Designing a minibinder against a MarR family regulator

The surface we are looking at is a helical stretch near the N-terminus of a DNA-binding MarR family transcriptional regulator, together with the loop that follows it and a basic patch from later in the chain. A 70-residue minibinder lays its first helix along this surface.

Here is the target: MAANPPTKAELVERLATSFGLYYGDFTLAAATAGLTPSQAKALSVLRGSPAPMRALATTLACDASNITGIVDRLEKRDLVRREPSATDRRVKNVVLTEYGERTIDTIRARMHTTLNGLDSLDDSERTALFGLLGRVFPEGPDGGTAGGAGRGTGGPEITR

And here is the starting binder: SSAAELRIMIMYALSDLRAGLVYYKNVEDPDEKAEAKEKLKKALDEKDGKYGPYSEELKKTVAEQRKAIQ

Folding the sequences together gives this model.
């Protein structure tokens, strides 16, 4: 457009729409795999490394989920296992199984709207977008590892 | 709220209903499937007629999904 630059209100609306499209993309892909958004989010978190139950609970807490129930259902489907701590009955690590890894990889690959949209950006545009989102939302994880569209996170949602 | 904000809320509602139906159809555990059906019924009732004249697509979706889960 040759007219005025977008207003703050227009940018807020664009951001809300963009997060909605991302959210829909992630939740539909999860649903196709027979998973709730919270279940898929747990797999996404575990994709990077095993996590204690309380770390998962902390990471997912803004989604108001019951972590024990989530993990039980994932374990029933053989998507995760509780890592047997030798004698420590109070610390249980949750680990993706091979099937769990394939499942979250499939979910992420099915986010076609998000992936197709990102494919339209060249390297310079991706770098700019990543940097601008980090400036607008500096409170995220360390900006180099988890910012931006879909790649490093399991579907941030509108929360408090 | 502005008309744009209302359309965004309708977009979220449609996304949630679509994912809910797909989840219901794909979940294999009978208890989870029954849970999903009841949650979807509640969501359909809650969204029926919501947003008034701004929501023809939502109205259509609610009618279609009620039929699909009967």
């Amino acid at each position: 457009m040759a007219a005025n630059p977008p207003t703050k209100a227009e940018l807020v609306e664009r951001l809300a729409t963009s997060f909605g499209l991302y959210y829909g993309d992630f939740t539909l892909a999860a649903a196709t795999a027979g998973l709730t958004p919270s279940q898929a989010k747990a797999l996404s978190v575990l994709r990077g490394s095993p996590a204690p139950m309380r770390a998962l609970a902390t990471t997912l807490a803004c989604d108001a989920s019951n972590i024990t129930g989530i993990v039980d259902r994932l374990e029933k489907r053989d998507l995760v296992r509780r890592e047997p701590s030798a004698t420590d009955r109070r610390v249980k690590n949750v680990v993706l199984t091979e099937y769990g890894e394939r499942t979250i990889d499939t979910i992420r690959a099915r986010m076609h709207t998000t992936l197709n949209g990102l494919d339209s950006l060249d390297d310079s545009e991706r770098t700019a977008l990543f940097g601008l989102l980090g400036r607008v939302f500096p409170e995220g994880p360390d900006g180099g590892t988890a910012g931006g569209a879909g790649r490093g996170t399991g579907g941030p949602e509108i929360t408090r | 709220s502005s008309a744009a904000e209302l359309r965004i809320m309708i977009m979220y509602a449609l996304s949630d209903l679509r994912a809910g139906l797909v989840y219901y159809k794909n979940v294999e555990d009978p208890d989870e499937k029954a849970e999903a059906k009841e949650k979807l019924k509640k969501a359909l009732d809650e969204k029926d007629g919501k947003y008034g004249p701004y929501s023809e697509e939502l109205k259509k979706t609610v009618a279609e999904q009620r039929k699909a889960i009967q």

Nothing you will hear about was measured; every structure and every effect on binding is a computational prediction. We compare each variant with the best so far, the working design. Substitutions are always in the binder.

We begin with R18→W, in the first helix, where the arginine grazes target L28. Relative to the working design, this variant is predicted to bind worse. The tryptophan finds no lasting partner, and binder I8 loses target A16. The ring may be too bulky to settle here.

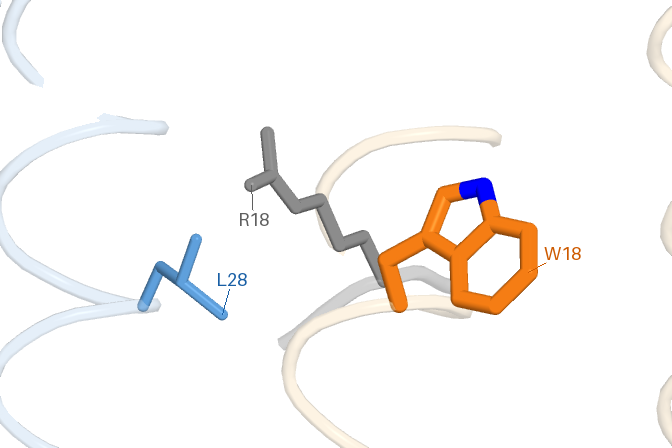
R18→W near target L28, with the old side chain gray, the new one orange and target residues blue. Here and below, any dashes link polar atoms that lie close in one sampled model; the discussion ignores those that don't recur across predictions.

Next come S15→T, R18→V and, in the following loop, V27→T. The original residues brush target G24, L28 and G34, respectively. The modelled complex is less tight than the working design's. T15 rests against G24 and V18 still skims L28, but the new T27 loses touch. Binder D16 also gives up its hydrogen bond to target Y23, and binder E32 leaves target R73. Those losses may outweigh the gain.

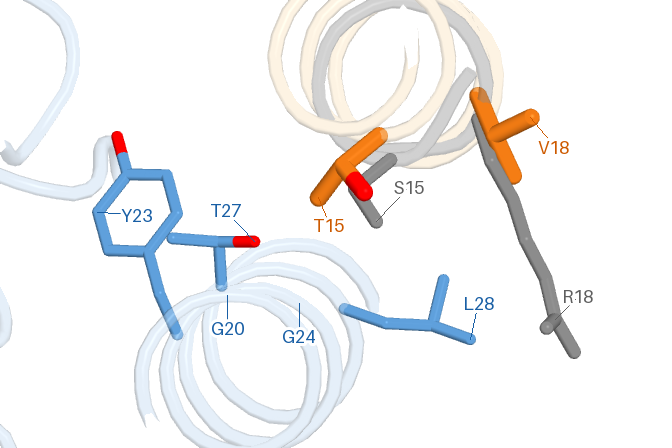
S15→T and R18→V beside target G20, Y23, G24, T27 and L28.

Now take V22→L, Y23→V and V27→A. Late in the first helix, binder V22 covers target L28, A31 and T32, while binder Y23 spans A31, G34, L35 and T36; V27 brushes G34. Given these substitutions, the expected binding is diminished. L22 and V23 reach only A31, A27 reaches nothing, and binder D29 loses its salt bridge to target K76. Binder D16 picks up target P37, but the thinner packing probably matters more.

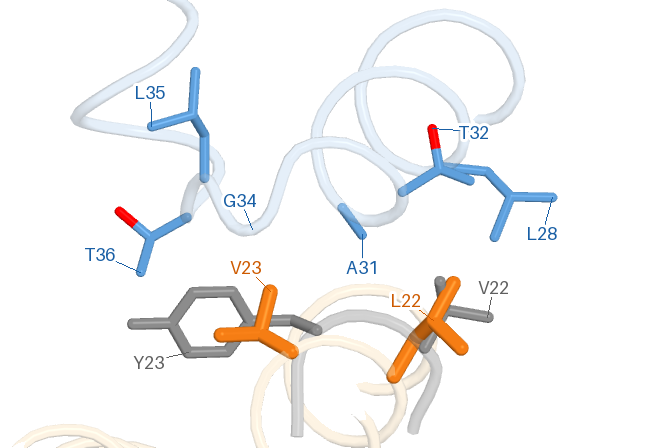
V22→L and Y23→V facing target L28, A31, T32, G34, L35 and T36.

Y23→M changes only that tyrosine, which lies across target A31 and the loop. Against the working design, the predicted binding is worse. Methionine keeps G34 and L35 but misses A31 and T36, suggesting that a flexible chain covers this patch less well than a broad ring.

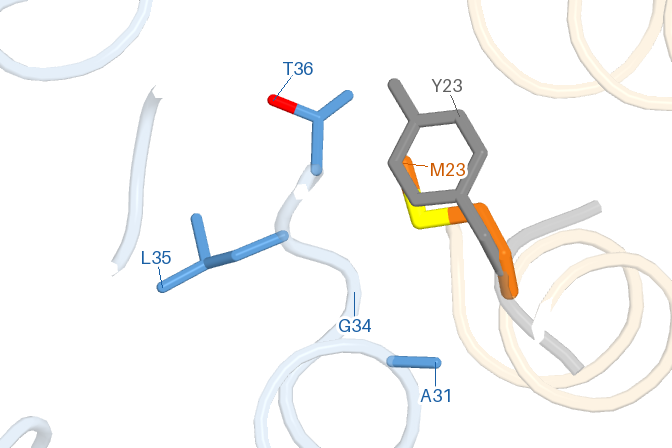
Y23→M with target A31, G34, L35 and T36.

In the second helix, E32→D shortens a glutamate that leans against target R73. This complex is computed to be far tighter than the working design's. The aspartate forms a salt bridge with R73, presumably because the shorter side chain positions its charge better. The gain comes even though binder Y12 and D16 let go of target Y23. We carry D32 forward.

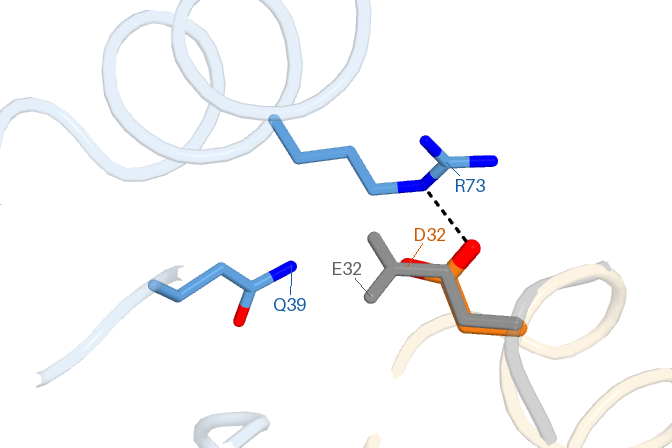
E32→D near target Q39 and R73.

We return to the first helix for R7→Q, I8→L and V22→P. R7 has no regular partner, I8 touches target A16, and V22 covers L28, A31 and T32. With these changes, the expected binding is greatly diminished. Q7 grazes target T17 and L8 keeps A16, but P22 misses T32. The binder shifts, regaining target Y23 while its A19 leaves target T27. Proline disrupts helical hydrogen bonding, making it a plausible culprit, though it is not tested alone.

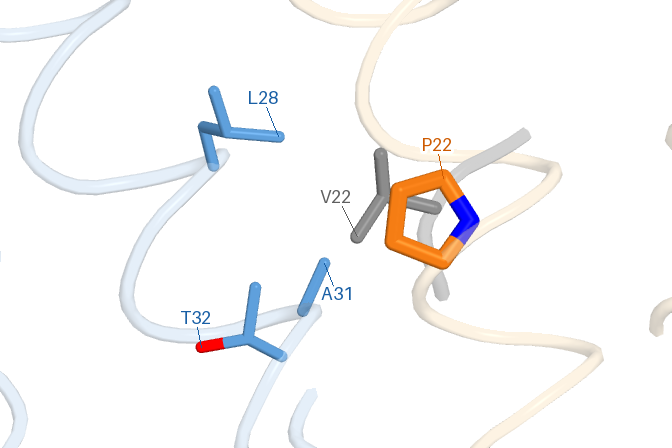
V22→P opposite target L28, A31 and T32.

Consider S15→A with D48→E. The serine lightly touches target G24 and T27; D48, in the second helix, does not engage the target. Compared with the working design, this variant is predicted to bind better. A15 and binder Y12 settle against target Y23, binder I8 reaches T17, and binder R7 forms a salt bridge with E13. E48 stays uninvolved. A small, helix-friendly alanine may seat the helix better, but we cannot separate the substitutions. Both stay.

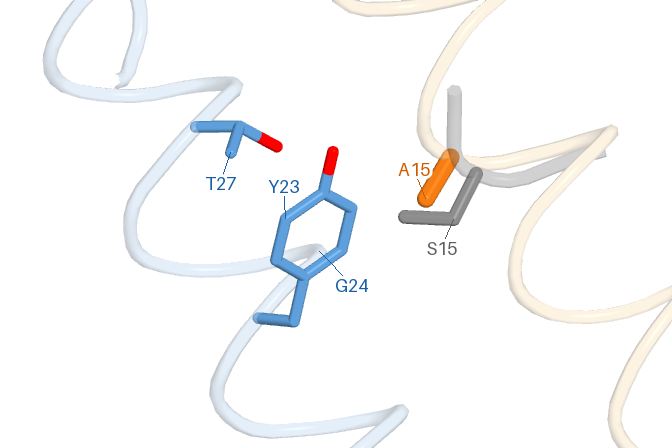
S15→A beside target Y23, G24 and T27.

Y23→F removes just the hydroxyl from the ring covering target A31, G34, L35 and T36. The resulting complex is predicted to be less tight than the working design's. Phenylalanine keeps all the same neighbors, so the hydroxyl seems to contribute something the contacts do not explain.

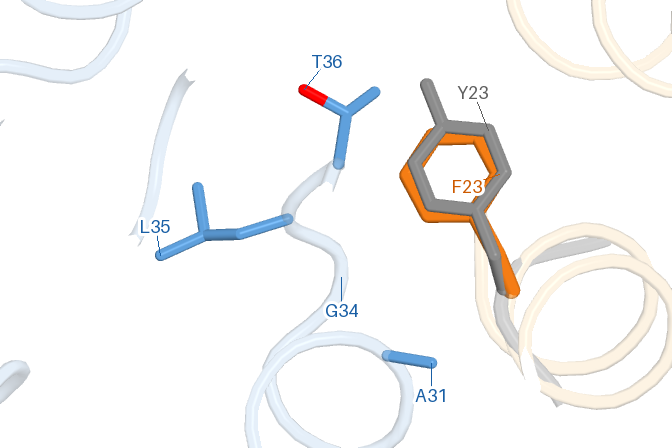
Y23→F against target A31, G34, L35 and T36.

Along the first helix we now have M11→H, A15→L and A19→G. M11 lies across target T17, G20 and L21, A15 meets target Y23, and A19 meets target T27. For this combination, the expected binding is sharply reduced. H11 retains only L21, L15 turns to G20 and G24, and G19 merely skims A31. Binder A4, I8 and Y12 also lose contacts. Added polarity, extra bulk and a helix-loosening glycine could each contribute.

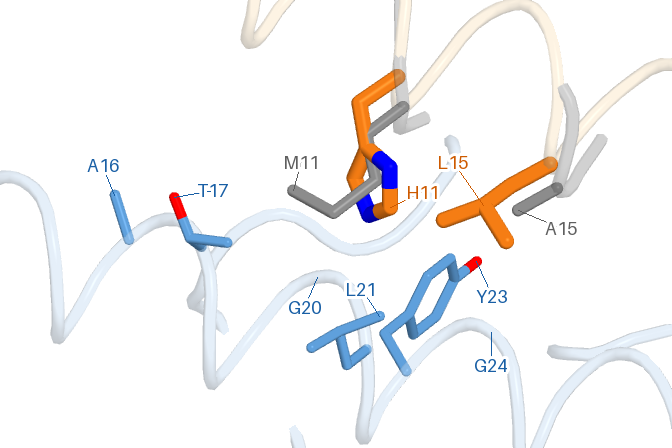
M11→H and A15→L among target A16, T17, G20, L21, Y23 and G24.

D32→N replaces the aspartate that pairs with target R73. Relative to the working design, it is computed to bind worse. Asparagine is about the same size but neutral, and it no longer holds R73. Together with the glutamate comparison, this suggests that both charge and length matter.

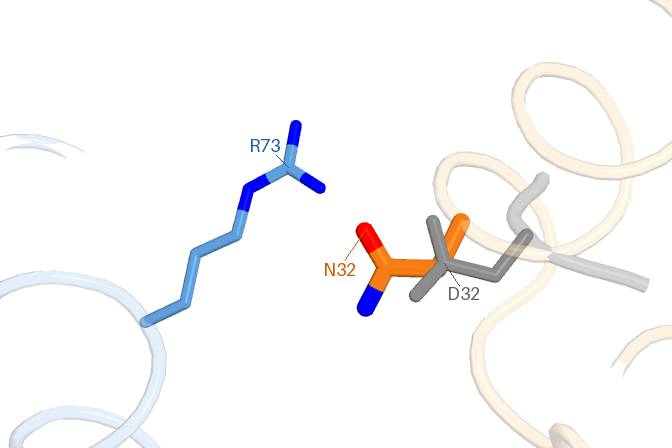
D32→N near target R73.

Q70→A alters the binder's C-terminal residue, which has no target partner. The modelled complex is about as tight as before. Alanine is equally unengaged. Elsewhere, binder E35 gains a salt bridge to target R73 while R7 loses its bridge to E13, perhaps an even trade. We keep Q70.

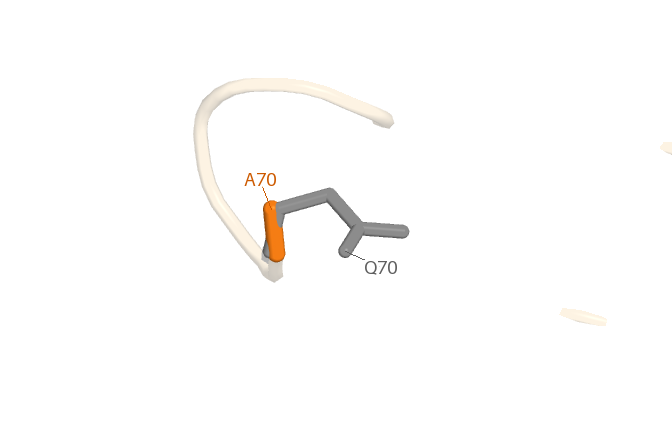
Q70→A, with no target residue close enough to show.

K25→E and D31→E sit in the first and second helices, and neither original residue holds the target. Given this pair, the expected binding is essentially unaltered. The glutamates find no partners either, which may be why even a charge reversal is tolerated. The working design stands.

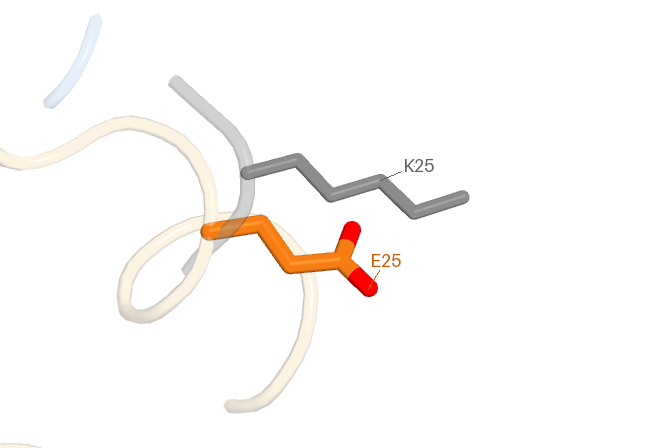
K25→E, with no target residue near enough to draw.

Then we have R7→M and Y12→H in the first helix, with D29→N in the loop. R7 pairs with target E13, Y12 lies against target G20 and Y23, and D29 grazes target K76. This variant is predicted to bind far worse than the working design. It cannot be placed reliably on the target, so its contacts are unknown. Removing charges and shrinking an aromatic side chain together may cost too much.

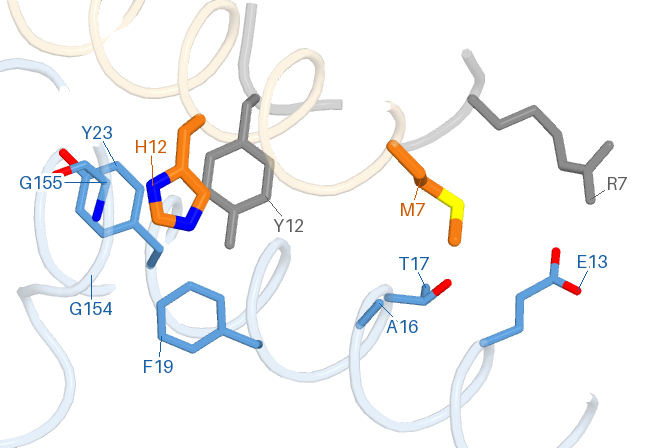
R7→M and Y12→H with target E13, A16, T17, F19, Y23, G154 and G155.

M9→E in the first helix comes with D31→E and A36→G in the second. None of the original residues has a persistent target contact. The predicted complex is tighter than the working design's. The new residues make no lasting contacts either, and binder M11 actually loses target L21, so the interface does not explain the gain. An effect on the binder's own fold is possible. We carry all three forward.

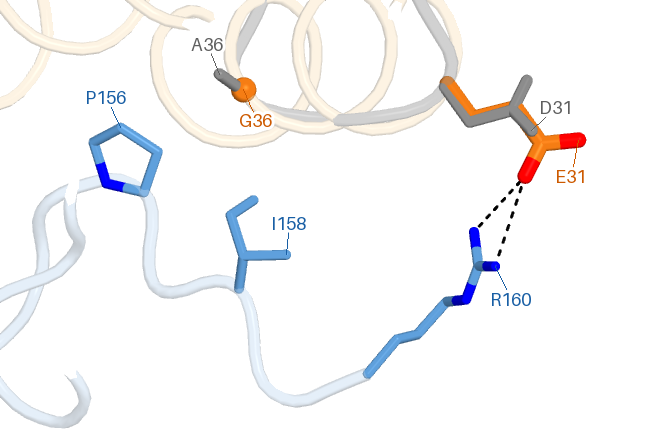
D31→E and A36→G, with the old binder laid onto the new pose, near target P156, I158 and R160.

M11→L changes the first-helix methionine that now touches target T17 and G20. Here the expected binding is about the same. Leucine keeps those neighbors and recovers L21, suggesting that either hydrophobic side chain can serve. We retain methionine.

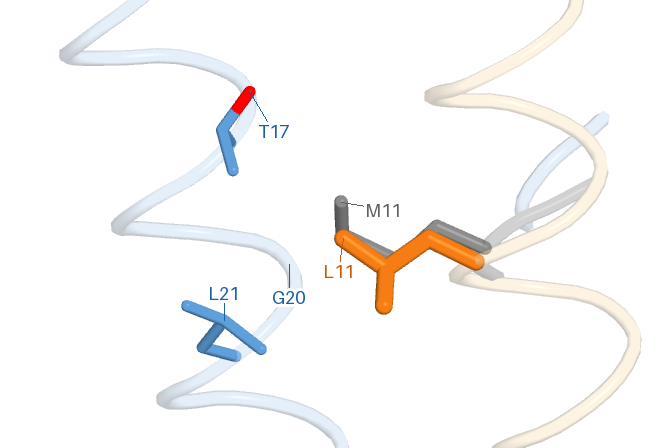
M11→L facing target T17, G20 and L21.

K67→A lies in the third helix, where the lysine has no hold on the target. The variant is predicted to bind much as the working design does. Alanine makes no contact either, consistent with a position outside the interface, and the lysine remains.

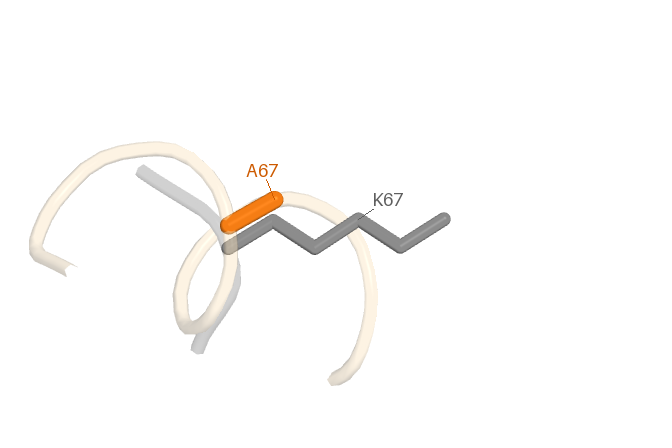
K67→A, with no target residue close enough to appear.

The best design overall therefore carries M9→E, S15→A, D31→E, E32→D, A36→G and D48→E, and is predicted to bind far better than the start, with a confidently modelled interface.

Its sequence is: SSAAELRIEIMYALADLRAGLVYYKNVEDPEDKAEGKEKLKKALDEKEGKYGPYSEELKKTVAEQRKAIQ

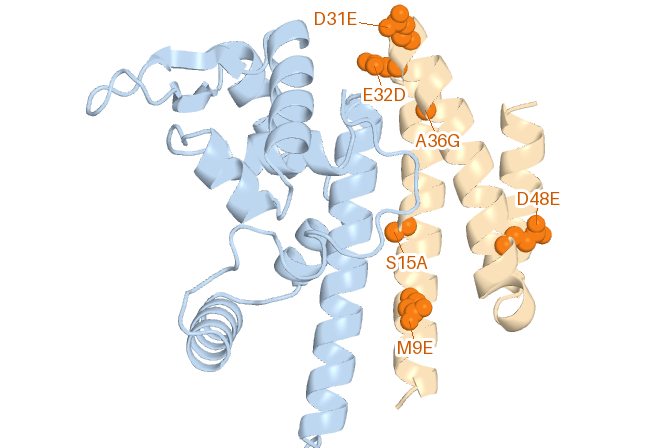
The whole final complex, with the target pale blue, the binder pale orange and side chains that differ from the start as orange spheres.

So what does this target want? The predictions favor an unbroken first helix with a largely nonpolar face. Binder I8, M11 and Y12 cover the stretch from target A16 to Y23, with leucine also acceptable at 11. Alanines at 15 and 19 fit against target Y23 and T27, and V22 covers L28, A31 and T32, though these preferences rest on combined substitutions. At binder position 23, tyrosine is favored over both methionine and phenylalanine for spanning target A31 and the loop.

Among polar contacts, the clearest preference is a short acidic side chain, D32, for target R73. Binder R7 pairs with target E13 and binder D16 hydrogen-bonds to target Y23, although neither is tested alone. The predictions argue against neutralizing position 32 or putting tryptophan at 18, and more tentatively against bulk at 15, histidine at 11 or 12, and proline or glycine within the binding helix.